Student: What surface of the target does this binder cover?

Tutor: The target is a hydrogenase maturation protease from Pseudomonadota. The binder, a 72-residue miniprotein, lies over a patch of helices and loops where nonpolar side chains sit among charged ones.

Student: The target sequence is MPLPPVLVLACGNPSRGDDALGPLLLERLQNWLDGAGLAAGFELIGDFQLQIEHALDLVGRHLVLFIDAGEQTAAPYVFRQARAAGAGAASPSTHALSPEAVLAVLPRIDHEAPPPAFVLCVRGESFALGEGLSAAASSHADAAFELLQFLCRAAERDVWLTRLGAGE

The starting binder is MEIYEVIDMPAEEFDDFLPELVEKLRELREQNKDRSGVRPRVHIQKRKGGDRVRIRIILFPDDRNPPELFRR

The two are predicted to dock like this:
């Protein structure tokens, strides 16, 4: 089977309030891709946070989209490009890696340029353990999902570049 | 949870080790590709005021209870 050219990697802990935004959007996206007949072009991966091993999932991709939630993110979401970070970005840490840090691992293992990568960060209001999704975050997710549908109908780097700054 | 290997080293040596670490993970993915729910993972902990790191390479057991939100 050929490798799906587009990777969508969403992070979040569904037990911590609006940190469920990433997993929620990924589940909605999977259902929509199936119904739209687009699923074969995409691999969807969920996790609680980015780790070094996710660099292996980037190999051979045409496009990468990272999805996350942020308390400091402008509402409803920010859509931006990610570039591999400089030296030491993947240094040892107990903290989650950034998309830029994961991208920086790839040249260390493959000597190939990282794939074009983008970040969709959705505004969350509260991240407390045991909370459900806030009403504000639900509204932000709906707006972000409209962008996701557009991006996945036209999964090309140059098209995605035209949408940088969407939601602002 | 299944710990495959624990590696302890000076923190300044980690960057040079990184390609080897990722290669170990690639091999483990291949070796376990037919085991449902096994995804080799890395946990890195700074120790001794940040002078050393402990790297745990972890295999999760066969996944009877994946988080529903993370299935593909």
């Amino acid at each position: 089977m050929p490798l799906p050219p587009v990777l969508v990697l969403a992070c979040g802990n569904p037990s911590r309030g609006d940190d469920a935004l990433g997993p929620l959007l990924l589940e909605r996206l999977q259902n929509w891709l199936d119904g739209a007949g687009l699923a074969a072009g995409f691999e969807l991966i969920g996790d609680f946070q980015l780790q070094i091993e996710h660099a292996l999932d980037l190999v051979g991709r045409h496009l990468v989209l990272f999805i996350d939630a942020g308390e400091q993110t402008a509402a409803p979401y920010v859509f931006r490009q990610a570039r591999a970070a400089g030296a030491g970005a993947a240094s040892p840490s107990t903290h989650a890696l950034s998309p830029e840090a994961v991208l920086a691992v790839l040249p260390r293992i493959d000597h190939e340029a990282p794939p074009p990568a983008f970040v969709l960060c959705v505004r969350g209001e509260s991240f407390a353990l045991g909370e459900g999704l806030s009403a504000a975050a639900s509204s932000h997710a709906d707006a972000a999902f409209e962008l996701l549908q557009f991006l996945c109908r036209a999964a090309e780097r140059d098209v995605w570049l035209t949408r940088l700054g969407a939601g602002e | 949870m299944e710990i495959y290997e624990v590696i302890d080293m000076p923190a300044e040596e980690f960057d040079d080790f990184l390609p080897e670490l990722v290669e170990k993970l690639r091999e483990l993915r291949e070796q376990n590709k037919d085991r449902s729910g096994v995804r080799p993972r890395v946990h890195i902990q700074k120790r001794k005021g940040g002078d050393r790191v402990r790297i745990r390479i972890i295999l999760f057991p066969d996944d009877r209870n994946p988080p529903e939100l993370f299935r593909r």

How do the two meet, and how do we judge a variant?

Tutor: The binder's first helix faces target I52, L56, V105, R108 and I109, while its second strand runs past target E53 and P92. Each variant is built on the running best and compared with it. All structures and binding outcomes here are computed estimates, with no measurement behind them.

Student: What does A11T do?

Tutor: It is predicted to be tolerated. Binder A11, in the first helix, only grazes target P92, and threonine does the same. The starting design remains the running best.

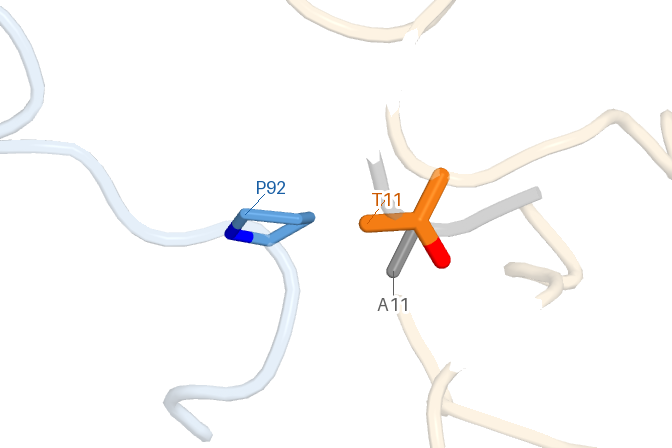
A11T beside target P92, with the old side chain gray, the new one orange and target residues blue. In every panel, a dashed line is a polar contact in that particular model; the text counts only contacts that most of the models share.

Student: And D15A/I44L?

Tutor: That pair is computed to be unfavorable. Alanine at binder position 15, in the first helix, keeps the backbone hydrogen bond to target R108 but has no charge to sustain the salt bridge. On the second strand, L44 still rests on target P92 and adds I52. The missing salt bridge is a plausible cause, though this variant cannot separate the substitutions.

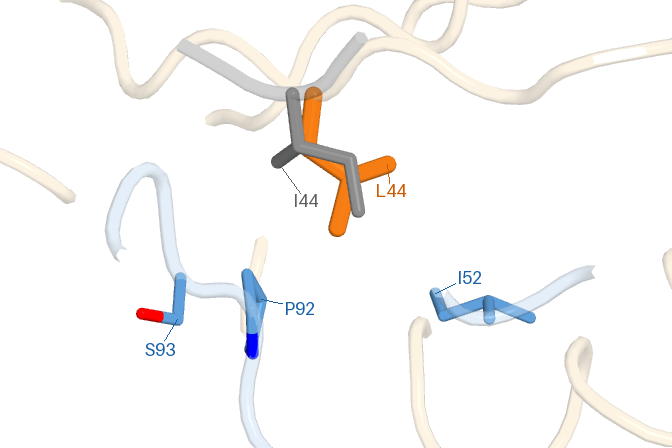
I44L with target I52, P92 and S93.

Student: What about D15A/V42I?

Tutor: The prediction is that it is harmful. The salt bridge to target R108 disappears again. On the second strand, binder V42 makes a backbone hydrogen bond to target E53, whereas isoleucine loses that bond and leans on I52. Binder R41 gains a hydrogen bond to target Q51. D15A is common to both setbacks, but V42I may carry its own cost.

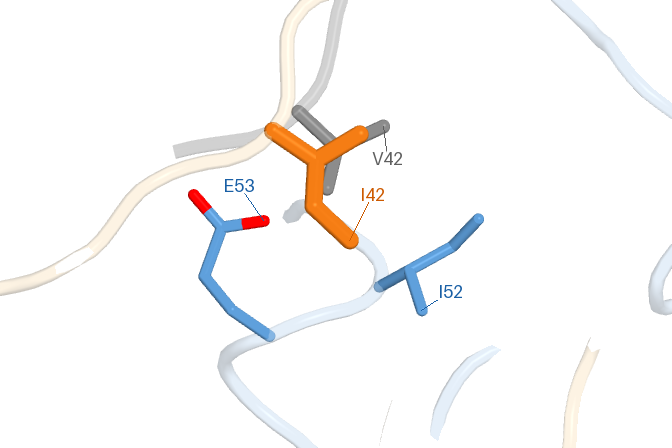
V42I with target I52 and E53.

Student: How does F17Y/D63A fare?

Tutor: It is predicted to be harmless. Neither binder position, 17 in the first helix or 63 in a loop, holds a lasting contact before or after. Binder K46 settles against target S93 while binder F14 leaves target S91, and the running best is unchanged.

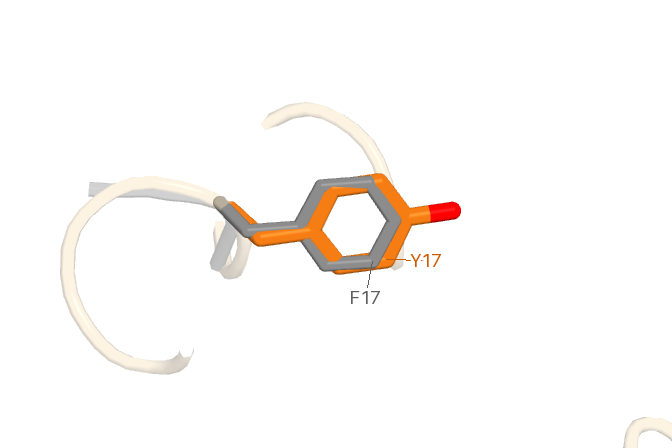
F17Y, with no target residue near enough to draw.

Student: What happens with L18F?

Tutor: It is predicted to be severely damaging. Binder L18, in the first helix, nestles against target I52 and V105. Phenylalanine keeps both and reaches R108, and binder R72 picks up target F48. However, binder F14, L25 and R26 lose their packing against target I52, E53 and L56, respectively. The ring may be too bulky here, disturbing how its neighbors along the helix sit.

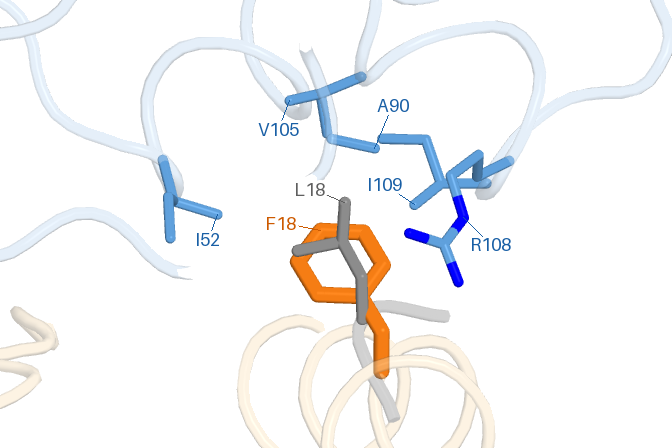
L18F among target I52, A90, V105, R108 and I109.

Student: And P40A/I44L, both on the second strand?

Tutor: Together they are computed to be neutral. Binder position 40 just brushes target E53 as either proline or alanine, and position 44 stays on target P92. The binder shifts and its R39 loses a salt bridge to target D57, with little net effect. Neither substitution is kept.

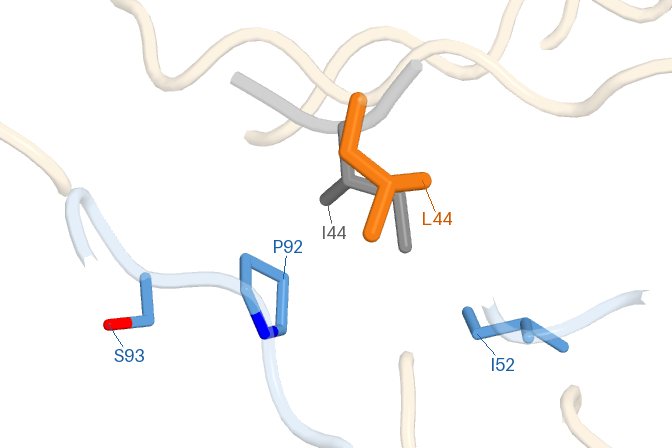
I44L near target I52, P92 and S93.

Student: What does I44L do alone?

Tutor: By itself it is predicted to be tolerated, and it is not carried forward. The binder's leucine trades target P92 for I52, one nonpolar partner for another. This points to D15A as the likelier source of the loss in D15A/I44L.

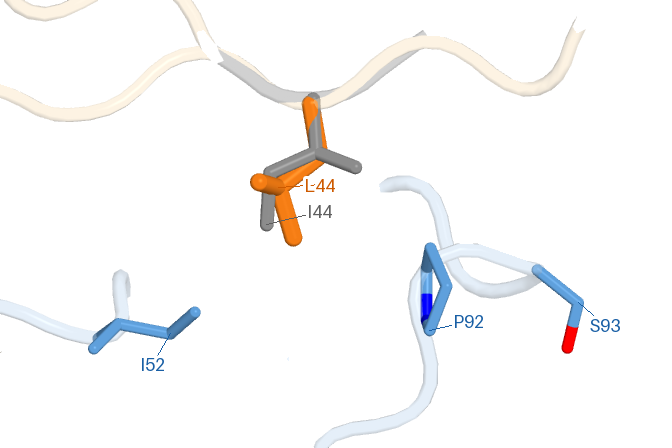
The single substitution I44L with target I52, P92 and S93.

Student: How about V22A/R26Q?

Tutor: This variant is computed to be unfavorable. In the binder's first helix, V22 touches target L56 and I109, but the shorter alanine reaches only I109. Glutamine at 26 stays against target L56, as arginine does. The binder shifts and its contacts reshuffle: L18, for example, leaves target I52 and gains R108. Less nonpolar bulk at 22 could explain the loss, but R26Q may contribute.

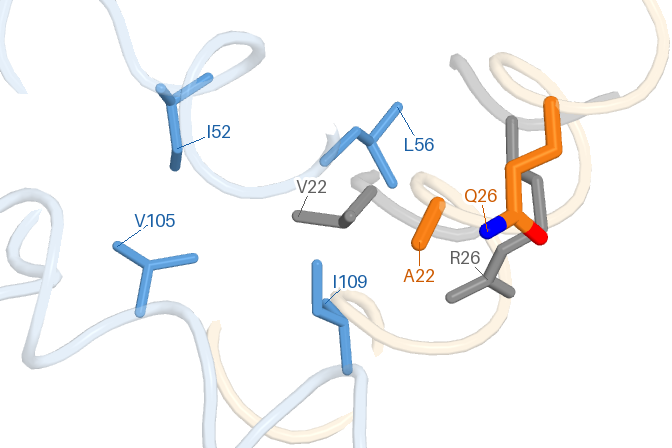
V22A/R26Q with target I52, L56, V105 and I109.

Student: What is the effect of R72Q?

Tutor: It is predicted to be harmless. The binder's final residue has no stable hold on the target as arginine or glutamine, so its charge seems dispensable. The running best stays the same.

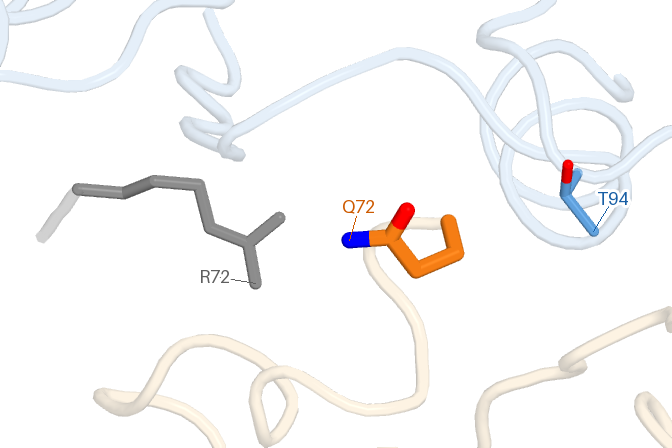
R72Q near target T94, with the old binder overlaid on the new pose.

Student: And R26K/P40N?

Tutor: That combination is predicted to be very harmful. Binder K26 lies against target L56 just as arginine does, and N40 skims target E53 just as proline does. The contacts do not explain the drop, and neither substitution can be singled out.

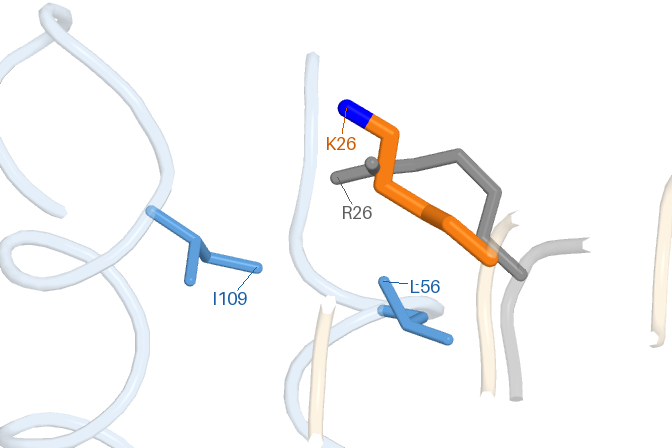
R26K with target L56 and I109.

Student: What comes of D16Q/K46R?

Tutor: The pair is computed to be neutral and is not kept. Binder position 16, in the first helix, only grazes target R108 with either side chain. On the second strand, K46 brushes target P92 and T94, and arginine brushes only P92. Such light contacts probably leave little to lose.

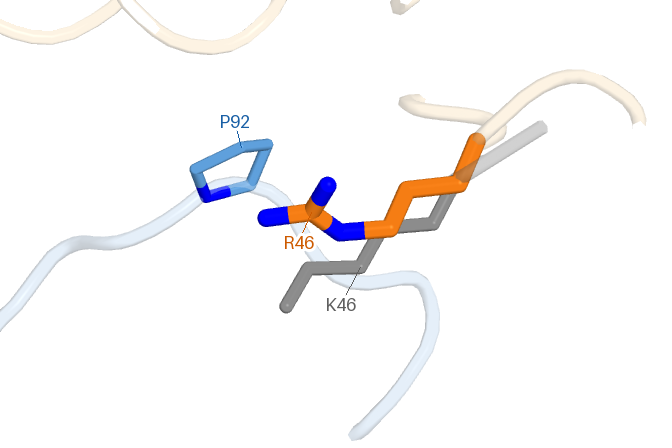
K46R beside target P92.

Student: Does L21I change anything?

Tutor: It is predicted to be tolerated, with no gain. Binder L21, in the first helix, makes a glancing contact with target I52 that isoleucine lacks. Binder F14 also slips off target S91. Neither contact appears essential.

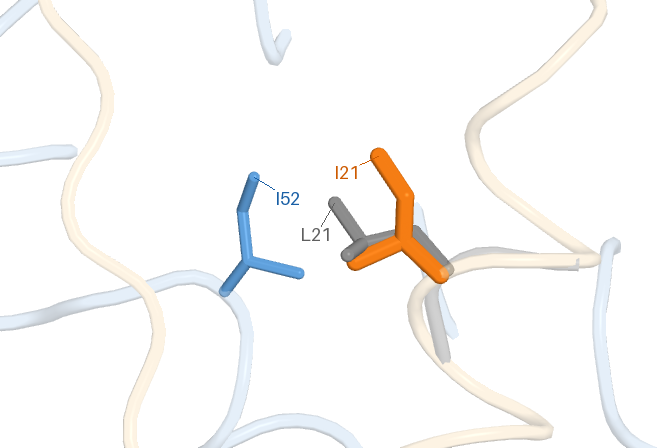
L21I near target I52.

Student: What about F14Y?

Tutor: Tyrosine there is predicted to be harmless. Binder F14, in the first helix, lies against target I52, S91 and P92. The new ring gives up I52 but keeps the loop residues, which may be enough. The running best retains phenylalanine.

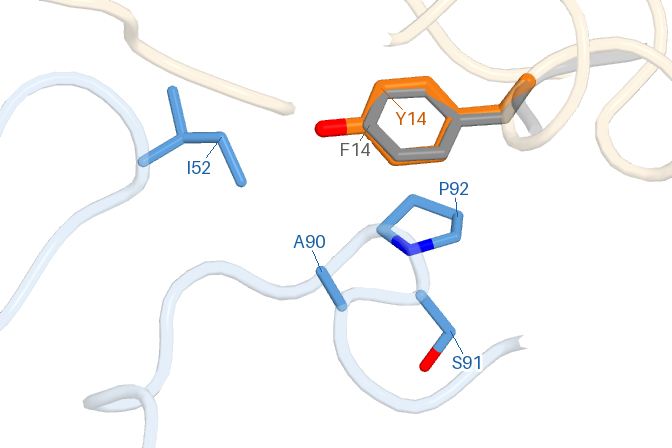
F14Y with target I52, A90, S91 and P92.

Student: And F70R/R72Q?

Tutor: These are predicted to be tolerated. Binder F70, in the second helix, rests on target F48, and arginine abandons that aromatic contact. Position 72 stays unengaged. The binder's tail seems to contribute little here, and the starting design is still the running best.

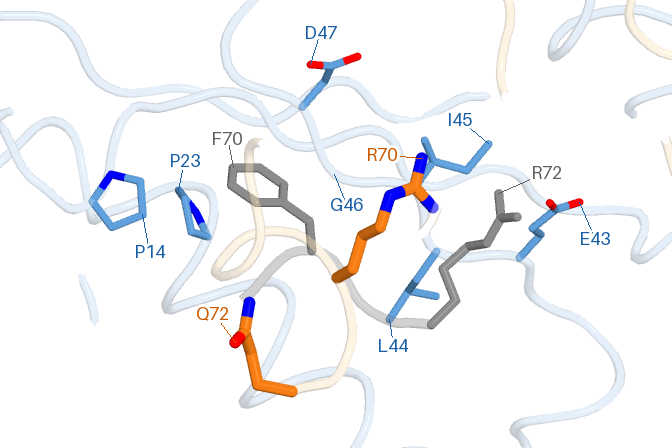
F70R/R72Q with target P14, P23 and the stretch from E43 to D47.

Student: How does V22F/P40A turn out?

Tutor: It is predicted to be advantageous and becomes the running best. Binder V22 reaches target L56 and I109, while phenylalanine keeps these and extends to I52, E53, A55 and V105. Binder position 40 still only skims target E53.

Nearby, binder L18 exchanges target I52 for R108, and binder R26 hydrogen-bonds to the backbone of target I109. Binder R39 swaps its salt bridge with target D57 for a hydrogen bond to the backbone of G46. The ring plausibly fills a nonpolar hollow that valine leaves partly empty. P40A brings no gain alongside I44L, which supports that reading, but neither substitution here is tested alone.

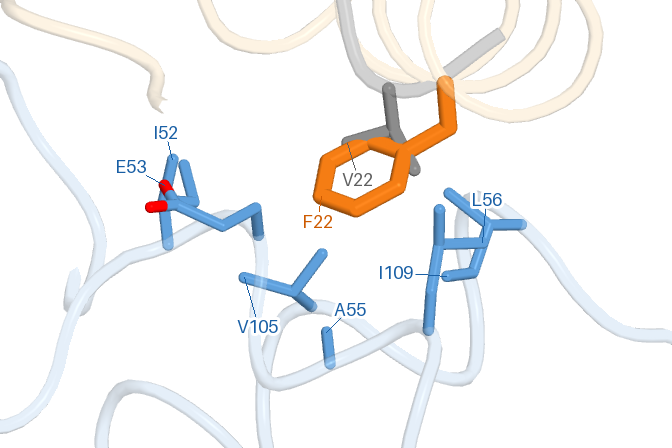
V22F among target I52, E53, A55, L56, V105 and I109.

Student: What does F70R do on this new background?

Tutor: It is computed to be neutral. In this running best, binder F70 has no persistent contact to give up, and arginine merely brushes target P14. Phenylalanine stays.

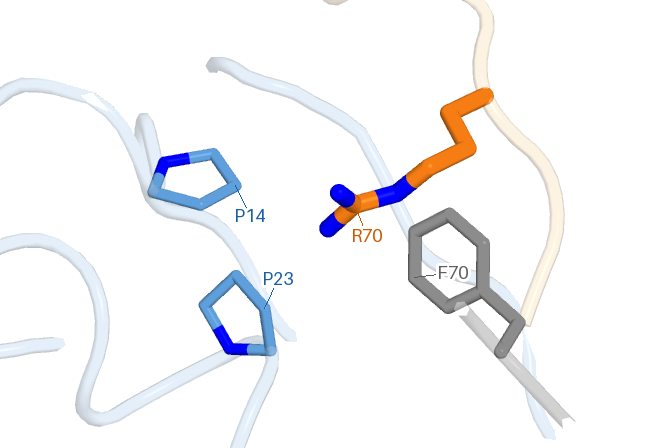
F70R near target P14 and P23, with the old binder overlaid on the new pose.

Student: And L18Y/V42E?

Tutor: That variant is predicted to be highly damaging. In the running best, binder L18 leans on target R108, while binder V42 packs against target I52 and makes its backbone hydrogen bond to E53. The variant cannot be placed on the target reliably, so its contacts are unknown. Tyrosine may crowd position 18, as phenylalanine seems to, and glutamate would bring a negative charge beside nonpolar I52 and acidic E53. Either could be responsible.

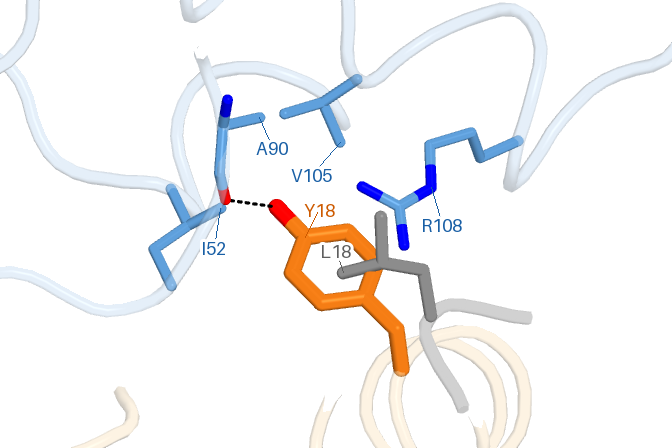
L18Y with target I52, A90, V105 and R108.

Student: What follows from V53T/R72L?

Tutor: It is computed to be unfavorable. Binder V53, on the third strand, rests on target P92, and the more polar threonine loses that contact. The binder shifts and its tail finds new partners: L72 meets target L26, L69 meets target P23 and F48, and F70 meets target D47. Losing P92 or repositioning the tail might account for the result, so more contact at the tail is no guarantee of a gain.

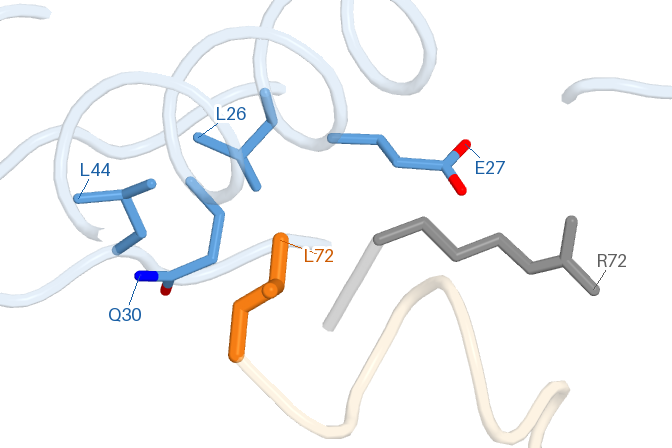
R72L with target L26, E27, Q30 and L44, with the old binder overlaid on the new pose.

Student: What about P67E?

Tutor: It is predicted to be helpful and becomes the running best. Binder P67, in the second helix, makes no lasting contact, and glutamate only grazes target Q49. The binder shifts, however, so that its N65 hydrogen-bonds to target Q49 and its L25 packs against target L56. Binder R26 loses its hydrogen bond to target I109, and binder R41 its packing on target Q51. The benefit is probably indirect: removing proline's backbone constraint may let the neighboring loop settle against the target.

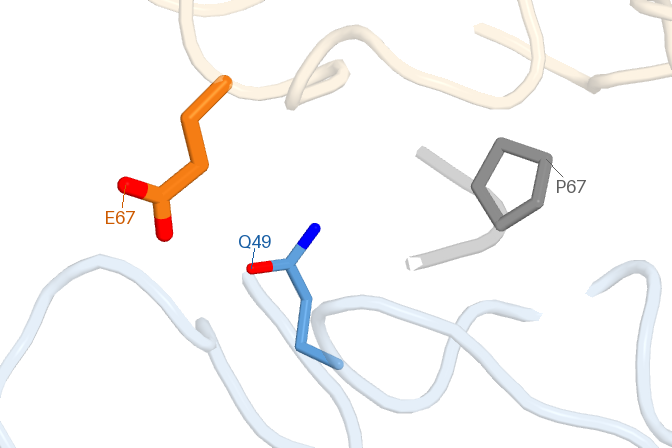
P67E beside target Q49, with the old binder overlaid on the new pose.

Student: Which design is best overall?

Tutor: The one carrying V22F/P40A/P67E. Its predicted binding is far better than that of the starting design, and its interface is modelled with confidence.

Its sequence is MEIYEVIDMPAEEFDDFLPELFEKLRELREQNKDRSGVRARVHIQKRKGGDRVRIRIILFPDDRNPEELFRR

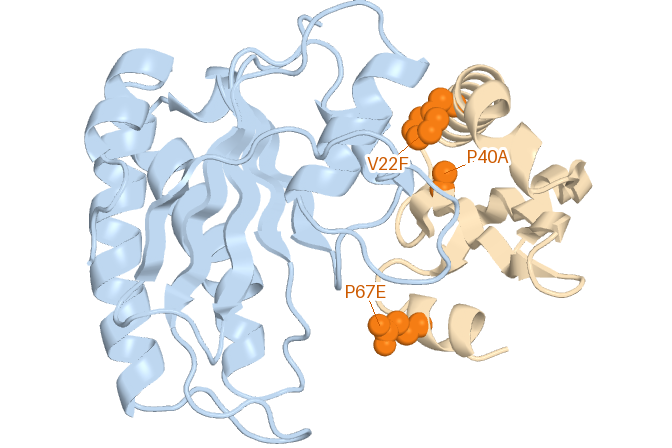
The final complex, with the target pale blue, the binder pale orange and the side chains that differ from the start as orange spheres.

Student: So what does this target want from a binder?

Tutor: The predictions favor a large aromatic side chain at binder position 22, set among target I52, A55, L56, V105 and I109, with a smaller leucine at 18. They also favor nonpolar cover for target I52 and P92, supplied by phenylalanine or tyrosine at binder position 14, valine at 42, isoleucine or leucine at 44, and valine at 53.

Around this core, the best model pairs opposite charges. Binder D15 and D16 meet target R108, with D15 apparently the more important, while binder R29, R39 and R41 meet the acidic patch of target D57, D47 and E53. Glutamate is preferred to proline at binder position 67, possibly because it helps binder N65 reach target Q49.

The predictions argue against aromatic rings at binder position 18 and against removing the acid at 15. Shrinking 22, making 42 or 53 more polar, and combining R26K with P40N also look risky, although that evidence comes only from paired substitutions.